The starting design is a nanobody modelled against a STAS domain-containing protein from Mycobacteriaceae.

Target: MTITPLHGHSRPHARATHSDRLSVSTRSWGPRSARHICIAVRGEVDTVNAKDFAVAVCEAADGHAVVEVDLQALGFLAVDGIAALHAINAQLLRHDVAWSVTPSRAVSRLLTLCDPEGVIPRADAPAEPSAAEPA

Starting nanobody: QVQLVESGGGLVQAGGSLRLSCAASGSYDRILLSGWYRQAPGKQRELVAAIGARGTLIYADSVKGRFTISRDNAKNTVYLQMNSLKPGDTAVYYCNLMVREGGYVRDYWGQGTQVTVSS

Computed backbone of the complex, before any changes:
């Protein structure tokens, strides 16, 4: 995955090794979404690509008010990835963005150990009304 | 746990005004986003207006210039002033509060208040 295309260039896949172990995809929530985005991250975050991970998430989040970061398909997150999550948090708070992380089981364990104060906001199960009927 | 109570809906003629209120009660660490969504029959719920923790204002394009969101932190109440109402604004309006509770983000929703704009 590349964060931002270089000026005037296509980014060939062959130039990146550790960065290519990380893929980011996005989707807006259906027709109900206004300034909402889900950023799904797949692959691995290690010491080499932790900054790229943070930049990719922040760039994808730009212009959105509600951001869900889905890490359920992230197979590995090094401790430097926790630092990257804190950097993402600081950036998103600076821009008044409401965000949360949906961790995999492995990421959840790492957050419990490395973020015991719960600074990185975890998603709870969404509790939206289903249809137009009130609860 | 947080409870939201909306009020201020009703029937109004096109061109008229209404003010919606959403009073929050309960406990949470802090508010991340307060807002109003609406849902018309047969349509998906959509964001109308929101205000962030730091005061950032968000409006759907269809309501810009006509609706104003505001918040009274002392009363834990969010308001939506709706001016120049059109029949297309007819919907059930839902208050939404996104909060931090410990290490988690939670959404709370009101019961909904009907707004009907007659031509």
């Amino acid at each position: 995955m590349t964060i931002t295309p270089l000026h005037g260039h296509s980014r060939p896949h062959a130039r990146a090794t550790h960065s290519d172990r990380l893929s980011v995809s996005t989707r807006s929530w259906g027709p109900r979404s206004a300034r909402h985005i889900c950023i799904a991250v797949r692959g691995e975050v290690d010491t080499v690509n932790a900054k790229d991970f943070a930049v990719a998430v922040c760039e994808a989040a730009d212009g959105h008010a509600v951001v869900e970061v889905d890490l359920q398909a992230l197979g590995f997150l090094a401790v430097d990835g926790i630092a990257a999550l804190h950097a993402i948090n600081a950036q998103l708070l600076r821009h008044d963005v409401a965000w949360s992380v949906t961790p995999s089981r492995a990421v959840s364990r790492l957050l419990t150990l490395c973020d015991p104060e719960g600074v990185i906001p975890r998603a709870d199960a969404p509790a939206e009304p289903s249809a137009a009927e009130p609860a | 746990q947080v409870q939201l109570v909306e009020s201020g809906g009703g029937l109004v003629q096109a061109g008229g005004s209404l003010r919606l209120s959403c009073a929050a009660s309960g406990s949470y660490d802090r508010i991340l986003l307060s807002g109003w969504y609406r849902q018309a029959p047969g349509k998906q719920r959509e964001l109308v207006a929101a205000i962030g923790a730091r005061g950032t204002l968000i409006y759907a394009d269809s309501v810009k210039g006509r609706f104003t969101i505001s918040r009274d932190n002392a009363k834990n109440t969010v308001y939506l002033q709706m001016n120049s109402l059109k029949p297309g604004d007819t919907a059930v309006y839902y208050c939404n509060l996104m909060v931090r509770e410990g290490g988690y983000v939670r959404d709370y929703w009101g019961q909904g208040t009907q707004v009907t704009v007659s031509s």

Residues are numbered sequentially along each chain, not by an antibody scheme. The binder's CDR2, from Ala53 to Thr56, surrounds target Asp96 with hydrogen bonds. CDR3 pairs its backbone with target Arg122 and Asp124, while framework Tyr37 hydrogen-bonds to target His36. All structures and binding outcomes here are computed rather than measured, and may be mistaken. Each variant is compared with the template, the best design so far.

With G52Y, R54H and Y104P, would the binder be expected to hold the target more firmly?

Result: No, far less firmly. In the template, Gly52 and Arg54 meet target Asp96, and Tyr104 rests on target Arg122. The variant has no reliable pose, and the substitutions' effects cannot be separated.

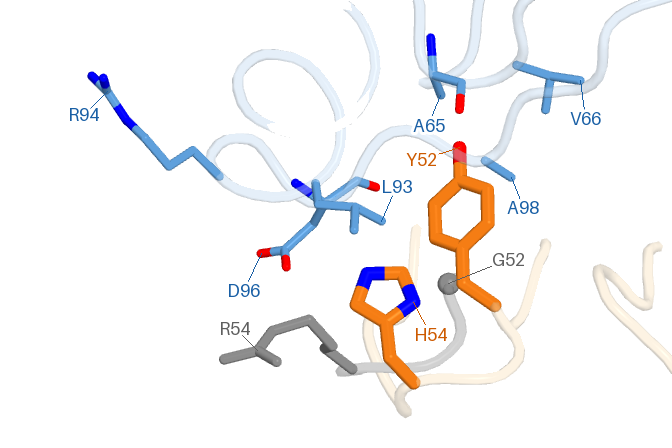
R54H and G52Y near target Arg94 and Asp96, with old side chains gray, new ones orange and target residues blue. Dashes in these pictures mark polar contacts in a single prediction; the discussion ignores those that don't recur across predictions.

Is the L33Y, G55P, G103F variant expected to keep, gain or lose binding?

Result: Likely to lose a great deal. Binder Leu33 originally grazes the target, while Gly55 and Gly103 form backbone hydrogen bonds with target Asp96 and Arg122, respectively. Proline lacks an amide hydrogen and could break the Asp96 bond, but the variant's placement is too uncertain to tell.

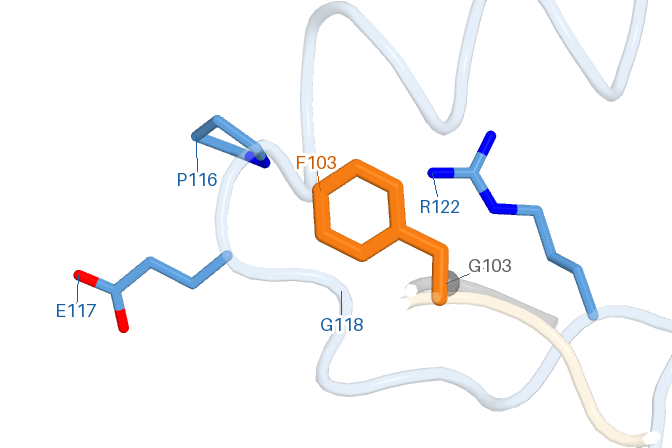
G103F beside target Gly118 and Arg122.

How should Y104N rank against the template in predicted binding?

Result: Far below it. Binder Tyr104 lies against target Arg122, and with asparagine no convincing complex forms. A small amide probably cannot replace an aromatic ring's broad contact with arginine.

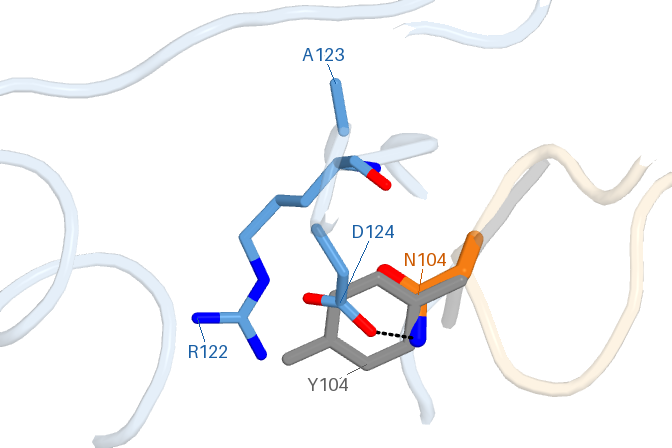
Y104N with target Arg122, Ala123 and Asp124.

Is predicted binding preserved, improved or reduced following A53P, G102Y and V105D?

Result: Greatly reduced, with no dependable pose. Proline may disrupt binder Ala53's backbone bond to target Asp96, and aspartate puts charge where binder Val105 meets target Ser100 and Pro121. Binder Gly102 has little contact to lose.

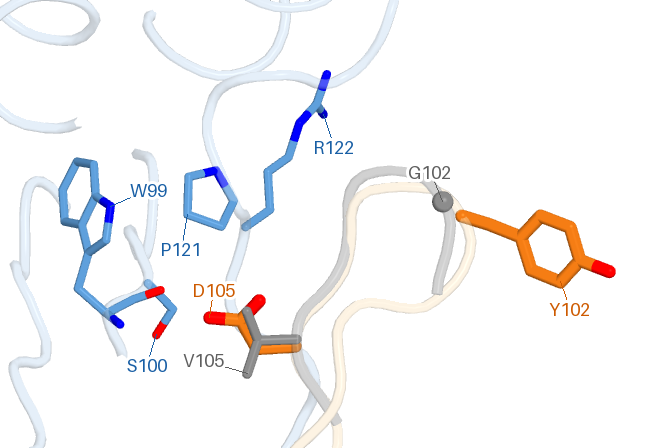
V105D and G102Y, overlaid on the template's pose, near target Ser100, Pro121 and Arg122.

Would Y104Q give a firmer predicted hold on the target?

Result: No, a far weaker one. Glutamine reaches further than asparagine, yet this variant also lacks a settled pose. That strengthens the inference that target Arg122 favors a ring here.

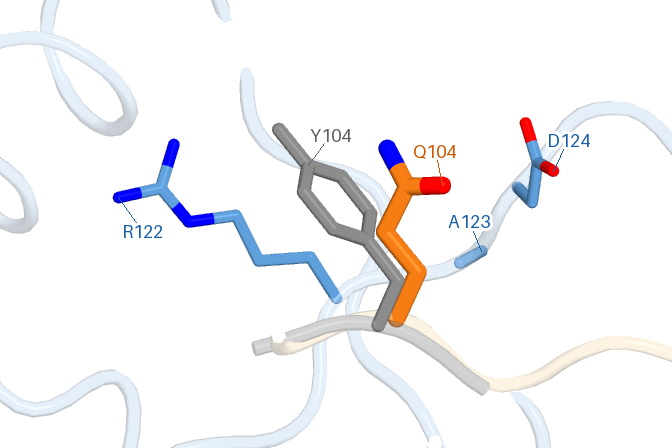
Y104Q, overlaid on the template's pose, beside target Arg122 and Asp124.

Should we expect L33M, A53R and R100E to keep, gain or lose binding?

Result: A large loss is likely, and the new contacts are unresolved. Binder Arg100 donates hydrogen bonds to the backbone of target Gly118 and Val119, which glutamate cannot do. The other substitutions may also contribute.

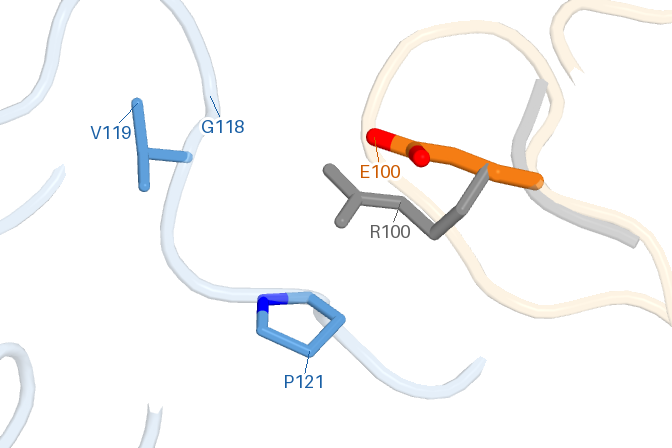
R100E, overlaid on the template's pose, with target Gly118, Val119 and Pro121.

Where does A53Y stand against the template in modelled binding?

Result: Far below it, without a trustworthy pose. Binder Ala53 bonds to target Asp96 through its backbone. Tyrosine could in principle do the same, so its bulk may be what disturbs the loop's fit.

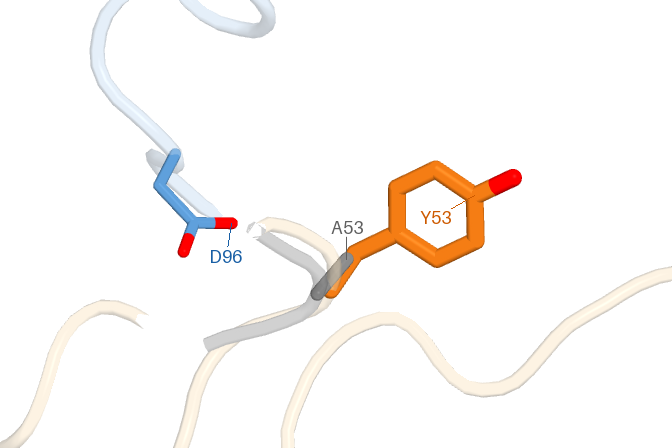
A53Y beside target Asp96.

Does G52S preserve, improve or reduce predicted binding?

Result: It reduces it sharply. Binder Gly52 only brushes target Asp96, yet the serine variant cannot be placed reliably. The contacts do not explain this.

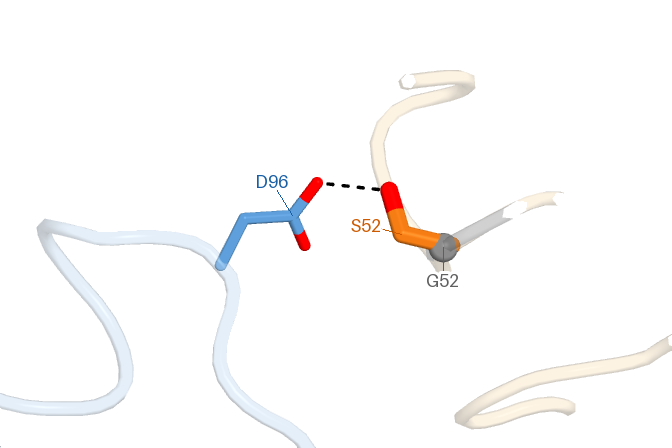
G52S near target Asp96.

Would a binder carrying G103P be expected to grip more firmly?

Result: Yes, far more firmly, and it becomes the template. Binder Pro103 keeps glycine's backbone bond to target Arg122, although binder Val105 loses its bond to target Asp124. With no contact gained, a plausible reason is that proline stiffens CDR3 in a shape suited to binding.

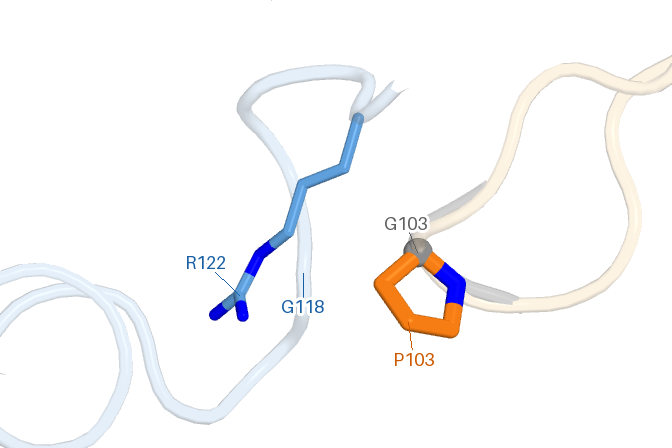
G103P with target Gly118 and Arg122.

Is the G52L, M98F, V105A variant likely to keep, gain or lose binding?

Result: Likely to lose binding. Binder Leu52 packs against target Asp96, and Phe98 keeps target Ala98 while trading Val66 for Trp99. Binder Ala105 retains the backbone bond to target Arg122 but gives up valine's packing against Ser100 and Pro121. The pose shifts, and new contacts, including binder Asp61 with target Ser33, apparently do not compensate.

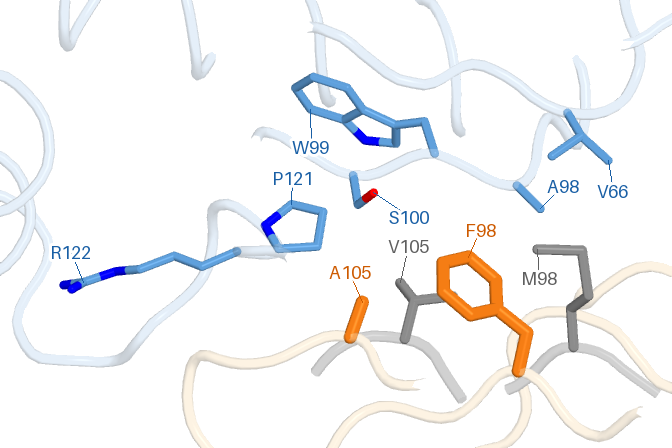
V105A and M98F near target Ala98, Trp99, Ser100 and Pro121.

How does the L33V, M98T, R106K variant rank in predicted binding?

Result: Far below the template, with no clear pose. Threonine may fall short of target Val66 and Ala98, which binder Met98 covers. Lysine keeps binder Arg106's charge but may not reproduce its salt bridge to target Asp124. No substitution is isolated here.

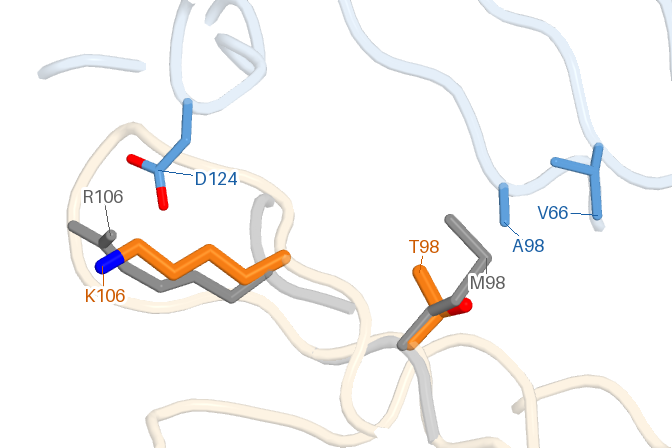
R106K and M98T, overlaid on the template's pose, with target Val66, Ala98 and Asp124.

Is computed binding preserved, improved or reduced after I58V, V105A and D107H?

Result: Improved, and all three enter the template. Binder Val58 touches target Arg35 as well as Ala65. Binder His107 grazes target Val66 and Glu68, where aspartate has no steady contact, so removing a negative charge may help. Binder Ala105 again keeps only its backbone bond. Meanwhile, binder Leu33 settles against target Ala65, Val66 and Ala98, as binder Met98 leaves Val66. The credit cannot be divided.

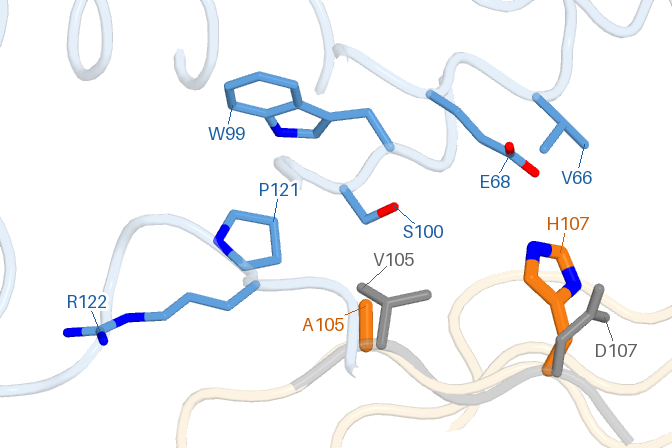
V105A and D107H with target Val66, Glu68, Pro121 and Arg122.

Would L33Y, R100S and Y104H tighten the predicted hold?

Result: No, they loosen it greatly, leaving the pose uncertain. Tyrosine may crowd the patch that binder Leu33 now covers. Serine probably cannot reach target Gly118 as arginine does, and histidine offers target Arg122 a smaller ring.

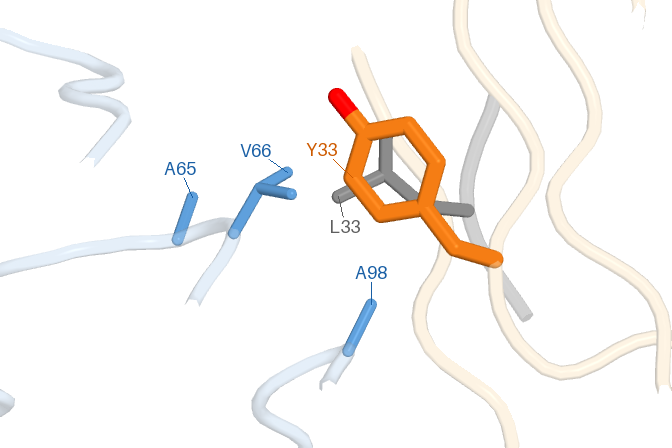
L33Y beside target Ala65, Val66 and Ala98.

Is binding expected to be kept, gained or lost with R100H, Y104I and H107N?

Result: A large loss is expected, and no credible pose emerges. Binder His107 makes only slight contact, so likelier causes are the loss of arginine's reach toward target Gly118 and of the ring against target Arg122.

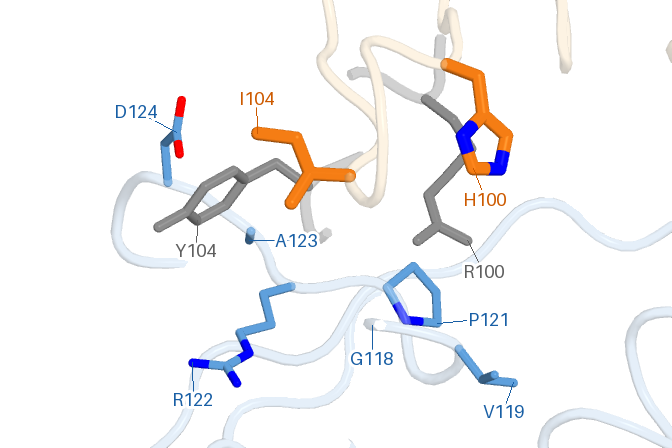
R100H and Y104I, overlaid on the template's pose, near target Gly118, Pro121 and Arg122.

How should the G52L, A53S, M98F variant rank in predicted binding?

Result: Above the template, so all three are kept. Binder Leu52 packs against target Asp96, which glycine only brushes, and Ser53 adds a side-chain hydrogen bond to it. Binder Phe98 covers target Ala98 and Trp99, as methionine does in this template. Binder Leu47, Val58 and Tyr59 gain contacts along target Ser33 and Ala34, while binder Leu33 and Tyr37 lose some packing. G52L and M98F also appear in an earlier losing variant, so Ser53 or the changed template may make the difference.

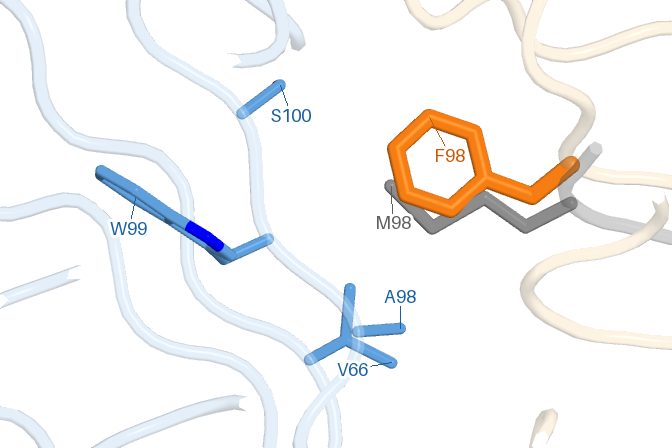
M98F with target Val66, Ala98 and Trp99.

This variant is the best overall, with far better predicted binding than the start. It carries G52L, A53S, I58V, M98F, G103P, V105A and D107H.

Final nanobody: QVQLVESGGGLVQAGGSLRLSCAASGSYDRILLSGWYRQAPGKQRELVAAILSRGTLVYADSVKGRFTISRDNAKNTVYLQMNSLKPGDTAVYYCNLFVREGPYARHYWGQGTQVTVSS

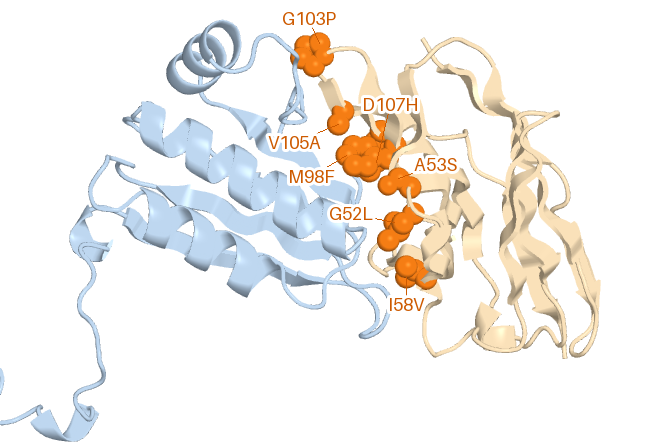
The whole final complex, with the target pale blue, the binder pale orange and side chains that differ from the start as orange spheres.

The predictions favor a binder that holds two target sites, Asp96 and the stretch from Gly118 to Asp124. Around Asp96, they favor backbone hydrogen bonds from CDR2, supported by the hydroxyls of Ser53 and Thr56, with Leu52 packing alongside. In CDR3, they favor Arg100 reaching the target backbone, aromatic Tyr104 against target Arg122, and Arg106 paired with target Asp124. Proline at binder position 103 is the only gain shown by a single substitution, while position 105 can keep its backbone bond with just alanine.

Elsewhere, hydrophobic binder residues at 33, 58 and 98 suit target Ala65, Ala98 and Trp99, and binder Tyr37 keeps its bond to target His36. The clearest things to avoid in the binder are amide side chains at 104, tyrosine at 53 and serine at 52. Prolines at 53 or 55 and replacements of Arg100 also look unfavorable, though only as seen in combination with other substitutions.